# An antibody against a helix and loop of a putative ribosomal protein

An asparagine, set in a loop just past the end of a helix, marked this site on a putative ribosomal protein from Bacillales. Two glutamates and a leucine preceded it, an isoleucine and a proline followed, and another helix supplied lysines.

Target sequence: MEDMKMSYDKVTQAKDRLIIGLKQAEKAMKSGKAREIVLAADIDSHIKVRLVNLAEELNIPYEMVDSKKRLGKACGIEVGTAVVAIRQ

Starting antibody Fv: VH: EVQLVQSGAEVKKPGESLKISCQAFGYSSTSRLIEWIRQMPGQGLEWIGLIFLEDSFANYNENFKGQATLSADKSSSTAYLQWSSLKASDTAMYFCARRDPSPRTRRYEYYWGQGTMVTVSS VL: DVVMTQTPLSLPVTPGEPASISCTSGQSLLNSDGNYNLHWYLQKPGQSPKLLIYKASKRASGVPDRFSGSGSGTDFTLKISRVEAEDVGVYFCSQWPRGRQTFGQGTKLEIK

Modelled complex:
């Protein structure tokens, strides 16, 4: 609970350092531009596994939050998002 | 289980170029990345860069930008390291490697090729 | 990039005795997930490096339990409780930030 709130707050505080969406976040990870990622636990399990494996392979810290709707809100958008990267 | 097989040793003169290969076996042709590390004789390890086999996206150590070029052939699961304008100080064993963290199985594998010795001498 | 410093660089050991190798980093290796970005390899004579310990303390597949890793923050230790002849080689520490790798200088372990 407290850790999950900190994960959403981290996204809200990142503002213009956010890279929102699956394709953009994956590209940021592969290019070494993503300092960390936050992903939603309520997404397709295949997408979740792919993101976690990529983060682990590249040693990029990641956190899970419970809701893609809330994650989208934390990013300041009106739709849910599966993942956001925070650039350096 | 992944196995990485590298091309054979090479002897070069300063100024010549190099292209060595690393072929991956025992894993899907969509293996995510291959990285390159070199080891000068009697010395430590230097990370050169990595490449994703599926789309040839490459990321480099800044110390080797302009000298090293990574490429891949997805159909043969092969990564290539090219080195332009070799110097004697580029004499090293060149390794390819693949990290394979698997949180679901709680196994963490790290596969290395056998190395390609490159000797650069007059 | 973070500088990784190993001590000692040369480590002669009598078989059956313990051995200890230190690795220090220029900044904390703690990730936001609570794991440490610090890994150990062994390169036996004439071979490629092999992963020994990952995330500071976790043994890789097939690594005997006489090998252990510990530490936190910037200071890490690899211990061998009883050195065997097959343990000779060069030990490296490393970190893997955002897909990159940086390595310590290596510690050559030899039998006296």
């Amino acid at each position: 609970m407290e850790d999950m709130k900190m994960s959403y707050d981290k996204v809200t505080q990142a503002k213009d350092r956010l890279i929102i969406g699956l394709k953009q976040a994956e590209k940021a990870m592969k290019s070494g531009k993503a300092r960390e990622i936050v992903l939603a636990a309520d997404i397709d399990s295949h997408i979740k596994v792919r993101l976690v494996n990529l983060a682990e392979e590249l040693n990029i810290p990641y956190e899970m939050v419970d809701s893609k709707k809330r994650l989208g809100k934390a990013c300041g958008i009106e739709v849910g998002t599966a993942v956001v990267a925070i650039r350096q | 289980e992944v196995q990485l097989v590298q091309s054979g040793a090479e002897v070069k003169k300063p100024g010549e170029s190099l292209k060595i290969s690393c072929q991956a076996f025992g894993y899907s042709s969509t293996s995510r990345l291959i990285e390159w590390i070199r080891q000068m004789p009697g010395q430590g390890l230097e990370w050169i860069g990595l490449i994703f086999l599926e789309d040839s996206f490459a990321n480099y150590n800044e110390n080797f930008k302009g000298q090293a070029t990574l490429s891949a052939d997805k159909s043969s699961s092969t990564a290539y390291l090219q080195w332009s304008s070799l110097k004697a100080s580029d004499t090293a064993m060149y390794f390819c490697a693949r990290r394979d963290p698997s949180p679901r199985t709680r196994r963490y594998e790290y596969y290395w090729g056998q190395g390609t010795m490159v000797t650069v001498s007059s | 990039d973070v500088v990784m410093t190993q001590t000692p660089l040369s480590l002669p050991v009598t078989p059956g005795e313990p051995a200890s190798i230190s690795c220090t980093s220029g900044q904390s290796l703690l990730n936001s997930d609570g794991n440490y970005n610090l890994h150990w390899y062994l390169q036996k004579p004439g071979q490629s490096p092999k992963l020994l310990i990952y995330k500071a303390s976790k043994r890789a597949s097939g690594v005997p339990d006489r090998f252990s890793g510990s530490g936190s923050g910037t200071d890490f230790t690899l211990k061998i409780s009883r050195v065997e002849a097959e343990d000779v080689g060069v030990y490296f520490c490393s970190q893997w930030p955002r897909g990159r790798q940086t390595f310590g200088q290596g510690t050559k372990l030899e039998i006296k």

Residues were numbered sequentially along each chain, not by an antibody convention. All structures and binding outcomes came from computation, and none was measured.

## The light chain at the target loop

The first mutant carried light Asn31Thr in CDR-L1, where the asparagine had hydrogen-bonded to target Asn59 and rested against Pro61. Affinity was expected to stay about the same, and the starting design remained the baseline. Threonine made no lasting contact, and heavy Arg99 lost its hydrogen bond to the target Glu57 backbone. The asparagine's contacts had apparently contributed little.

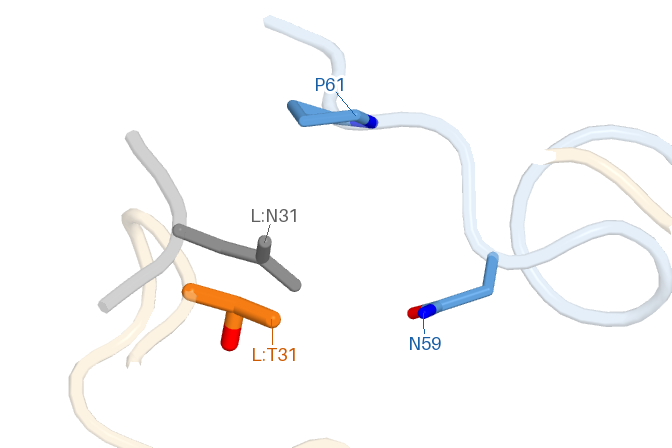
Light Asn31Thr beside target Asn59 and Pro61, with the old side chain gray, the new one orange and target residues blue. These views use one predicted model apiece and draw its polar contacts as dashes; a bond that most other predictions lack is treated as absent in the text.

Light Asn31Phe exchanged the same asparagine for an aromatic ring. This mutant was expected to enhance affinity and became the baseline. Phenylalanine lay against target Asn59, Ile60 and Pro61, while heavy Phe57 gained contact with target Lys27. Broad packing probably suited this loop better than a small polar contact.

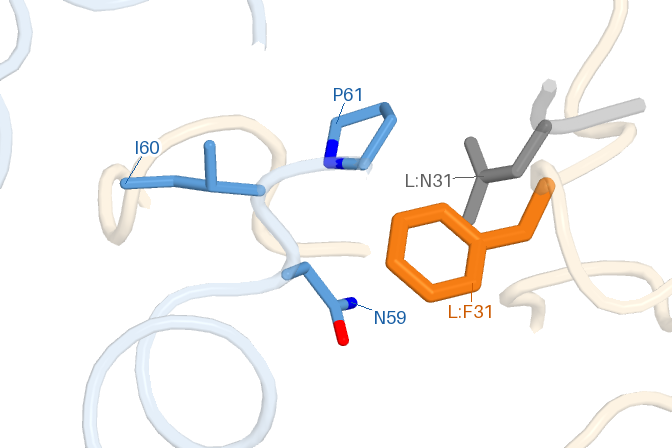
Light Asn31Phe with target Asn59, Ile60 and Pro61.

In CDR-L3, light Gly99Met added a side chain where the backbone had hydrogen-bonded to that of target Leu58. A large reduction in affinity was expected. No reliable complex emerged, but so close an approach between backbones plausibly left no room for methionine.

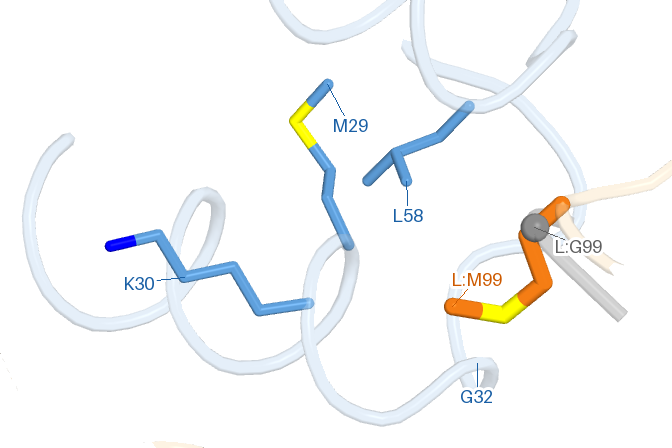
Light Gly99Met near target Met29, Lys30, Gly32 and Leu58.

Light Phe31Met replaced the ring covering target Asn59, Ile60 and Pro61 with a flexible chain. It was expected to reduce affinity. Methionine reached only Pro61, and despite new hydrogen bonds elsewhere, light Arg98 lost its backbone bond to target Leu58. Hydrophobic character alone seemed a poor substitute for the ring's shape.

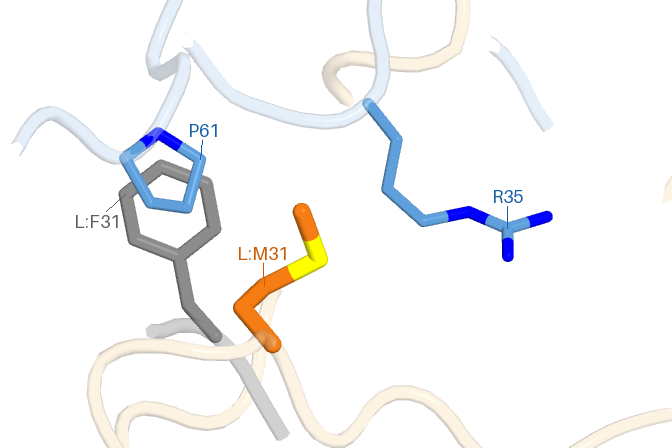
Light Phe31Met with target Arg35 and Pro61.

## The heavy chain at the helix end

Heavy Pro103Asn removed a CDR-H3 proline that had leaned on target Glu56. Predicted affinity fell steeply, and the antibody could not be placed with confidence. Because proline restricts the backbone, it may have held the loop in a suitable shape.

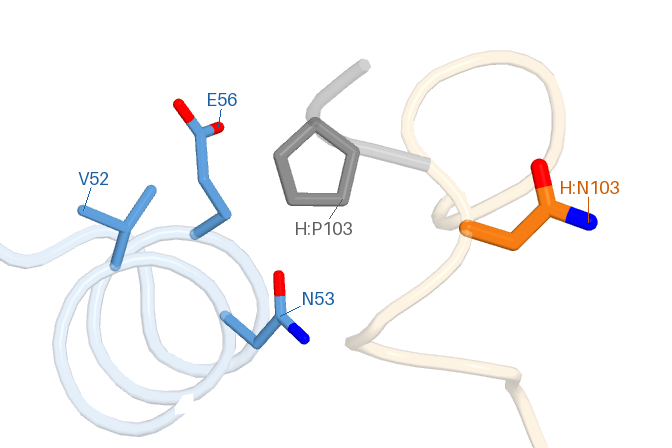
Heavy Pro103Asn near target Val52, Asn53 and Glu56.

Heavy Leu50Glu put a charge in CDR-H2, where leucine had only grazed target Leu58. This too was expected to reduce affinity greatly. There was no dependable structure to inspect, though burying a carboxylate beside a hydrophobic residue would probably have been costly.

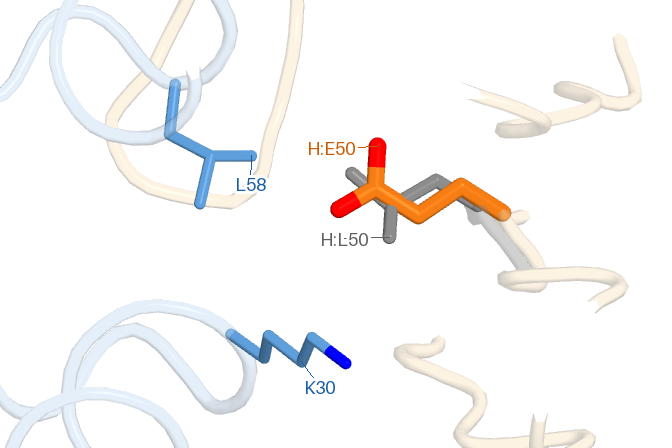
Heavy Leu50Glu with target Lys30 and Leu58.

## Both sides of target Leu58 and Asn59

Light Pro97Leu altered a CDR-L3 residue that had scarcely reached target Leu58 and Asn59. The mutation was expected to enhance affinity, so it joined light Phe31 in the baseline. Leucine met target Pro61, while light Arg98 shifted from target Gly32 to Arg35, hydrogen-bonding to its backbone. The gain could have come from the new packing, the rearranged neighbor, or both.

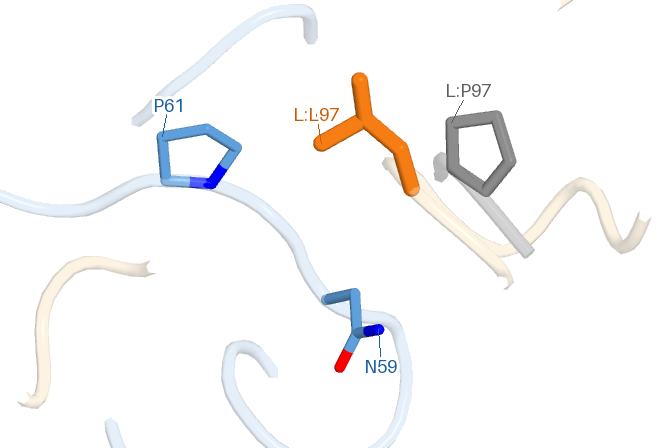
Light Pro97Leu beside target Asn59 and Pro61.

Heavy Phe52Asp substituted an acid for the CDR-H2 ring lying across target Lys30, Leu54 and Leu58. Lower affinity was expected. Aspartate formed a salt bridge with Lys30 but abandoned both leucines, and light Leu97 parted from target Pro61. The charge pair apparently could not repay the lost hydrophobic packing.

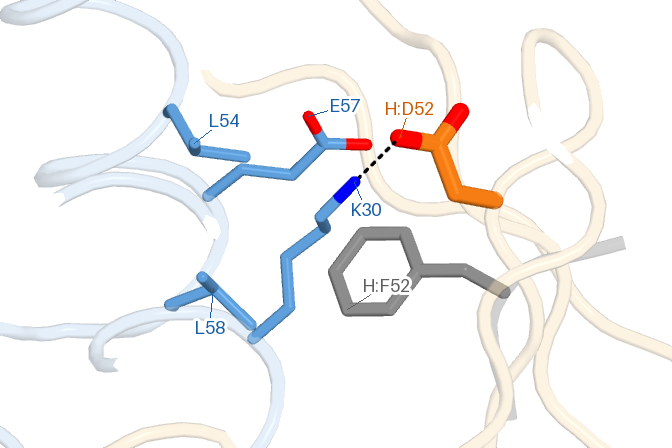
Heavy Phe52Asp with target Lys30, Leu54, Glu57 and Leu58.

Light Phe31Leu replaced a ring that now spanned target Glu56, Asn59, Ile60, Pro61 and Tyr62. The mutant was expected to reduce affinity sharply. Leucine retained only Asn59, while light Leu97 lost target Pro61 and light Arg98 lost its bond to target Arg35. Like methionine, leucine seemed unable to cover this surface as a flat ring did.

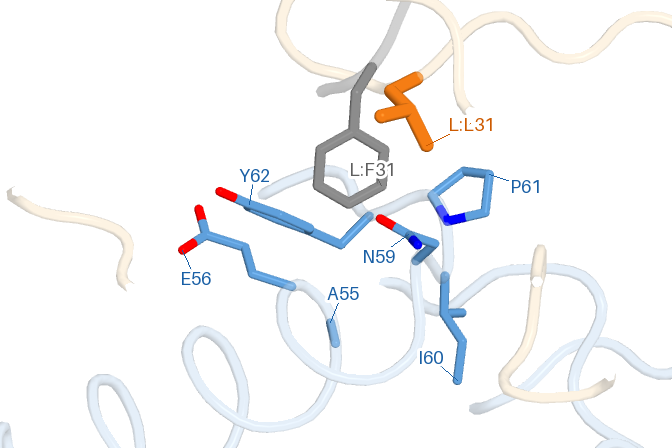
Light Phe31Leu with target Glu56, Asn59, Ile60, Pro61 and Tyr62.

## Charged residues in the antibody loops

Heavy Arg99His shortened the CDR-H3 side chain that had hydrogen-bonded to the target Glu57 backbone. A large loss of affinity was predicted. Histidine only brushed Glu57, probably lacking the reach to preserve the bond. Since that bond had also vanished in light Asn31Thr with little effect, arginine's charge or bulk may have mattered too.

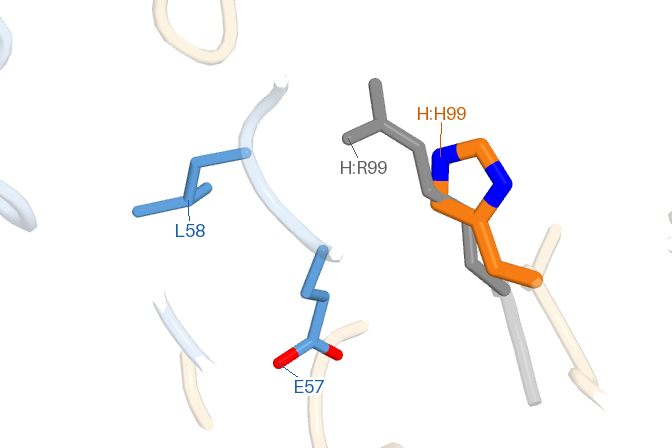
Heavy Arg99His beside target Glu57 and Leu58.

Heavy Glu54Leu neutralized a CDR-H2 residue with no persistent target contact. It was expected to reduce affinity severely and gave no trustworthy complex. Direct contacts did not explain this, although longer-range attraction to the target's lysines was one possibility.

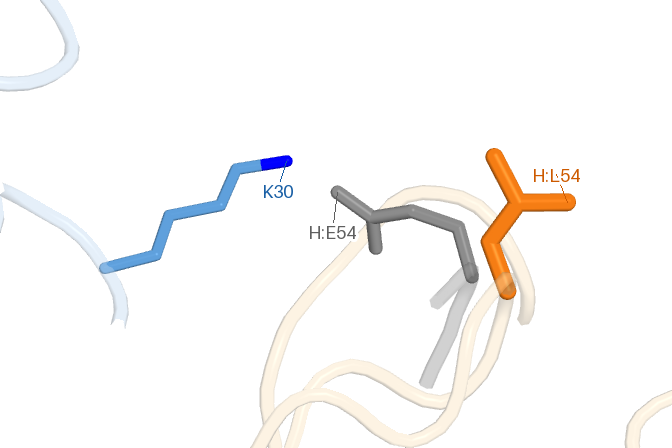
Heavy Glu54Leu near target Lys30.

Light Asp33Ile removed a CDR-L1 negative charge that had sat close to another, target Glu56. Expected affinity declined. Isoleucine found no stable partner, and although light Lys55 gained a salt bridge to Glu56, light Ser32 and Arg98 lost their bonds to the backbones of target Tyr62 and Arg35, respectively. Those losses may have outweighed any relief from repulsion.

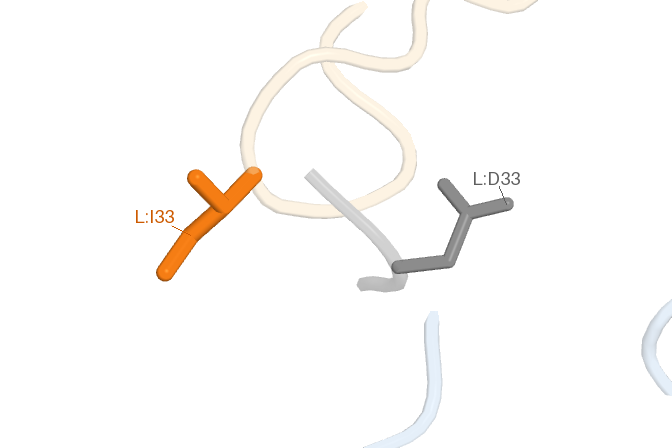
Light Asp33Ile, with no target residue near enough to be drawn.

## CDR-H2 and the target lysines

Heavy Phe57Ile put a branched aliphatic group in place of a ring touching target Lys27 and Lys30. Enhanced affinity was expected, and the mutation entered the baseline. Isoleucine kept both lysines and added target Ser31, suggesting a closer fit against this helix.

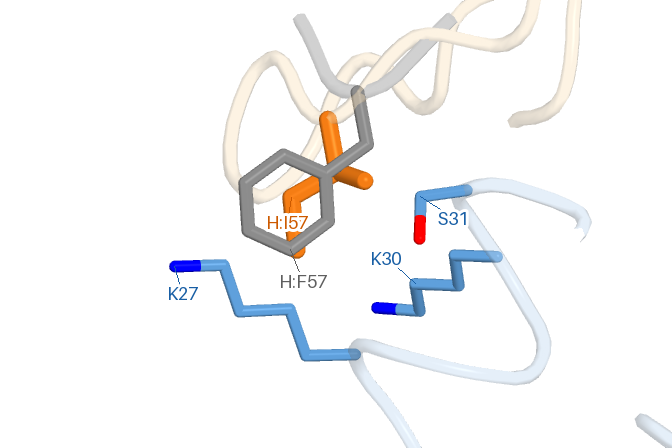
Heavy Phe57Ile with target Lys27, Lys30 and Ser31.

Heavy Glu54Leu recurred on this baseline, where the glutamate lightly touched target Lys30. Once more it was expected to reduce affinity greatly, and the binding arrangement was uncertain. The repeat suggested an electrostatic or loop-shaping role that so slight a contact did not reveal.

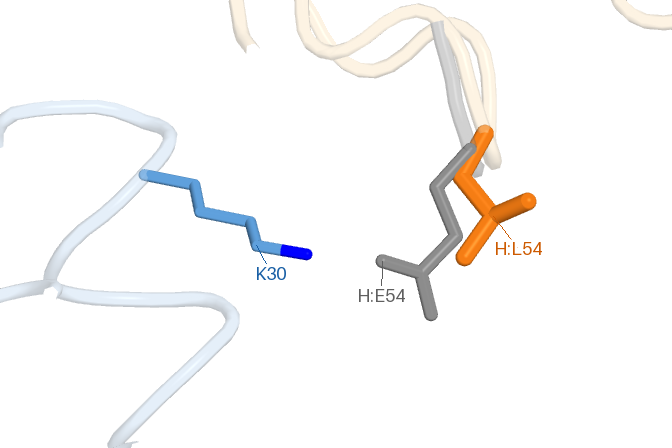
Heavy Glu54Leu shown with target Lys30.

## CDR-L1 at target Asn59

Light Asn37Gln lengthened an amide side chain that had both hydrogen-bonded to target Asn59 and nestled against it. Predicted affinity was essentially unchanged, so the baseline kept asparagine. Glutamine preserved the packing without the hydrogen bond, implying that this bond added little.

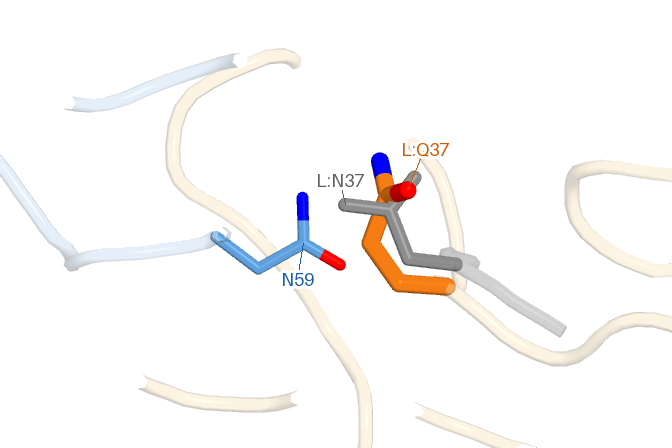
Light Asn37Gln beside target Asn59.

## The whole interface

The best design combined light Asn31Phe, light Pro97Leu and heavy Phe57Ile, which together were expected to enhance affinity greatly over the start.

Final sequence: VH: EVQLVQSGAEVKKPGESLKISCQAFGYSSTSRLIEWIRQMPGQGLEWIGLIFLEDSIANYNENFKGQATLSADKSSSTAYLQWSSLKASDTAMYFCARRDPSPRTRRYEYYWGQGTMVTVSS VL: DVVMTQTPLSLPVTPGEPASISCTSGQSLLFSDGNYNLHWYLQKPGQSPKLLIYKASKRASGVPDRFSGSGSGTDFTLKISRVEAEDVGVYFCSQWLRGRQTFGQGTKLEIK

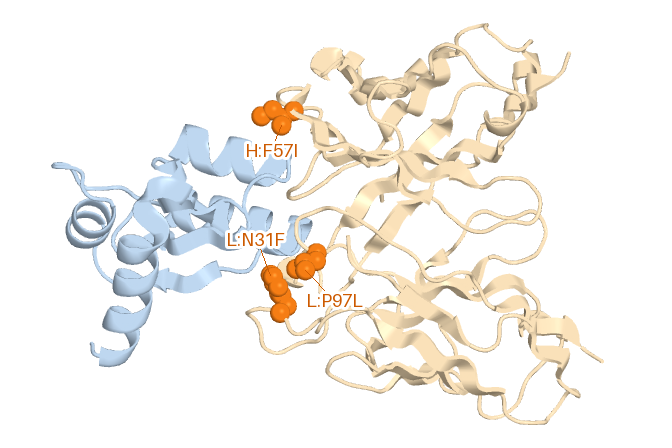
The final complex, with the target pale blue, the antibody pale orange and side chains differing from the start as orange spheres.

At the target loop, the predictions favored an aromatic ring at light 31 and leucine at light 97, although the latter's own contact did not persist in the final model. Light Arg98 and Gly99 paired with the target backbone, and light Trp96 lay against target Asn59. Light 37 accepted either amide.

Along the helices, the predictions favored heavy Phe52 over the target leucines, hydrophobic heavy Leu50 nearby, and branched heavy Ile57 against the lysines, with heavy Asp55 forming a salt bridge to target Lys30. They also favored keeping the long heavy Arg99, the rigid heavy Pro103, and the acids at heavy 54 and light 33. The changes to avoid were bulk at light 99, aliphatic replacements for the light 31 ring, acids facing the target leucines, and hydrophobic replacements for those peripheral acids, however little of the target they appeared to touch.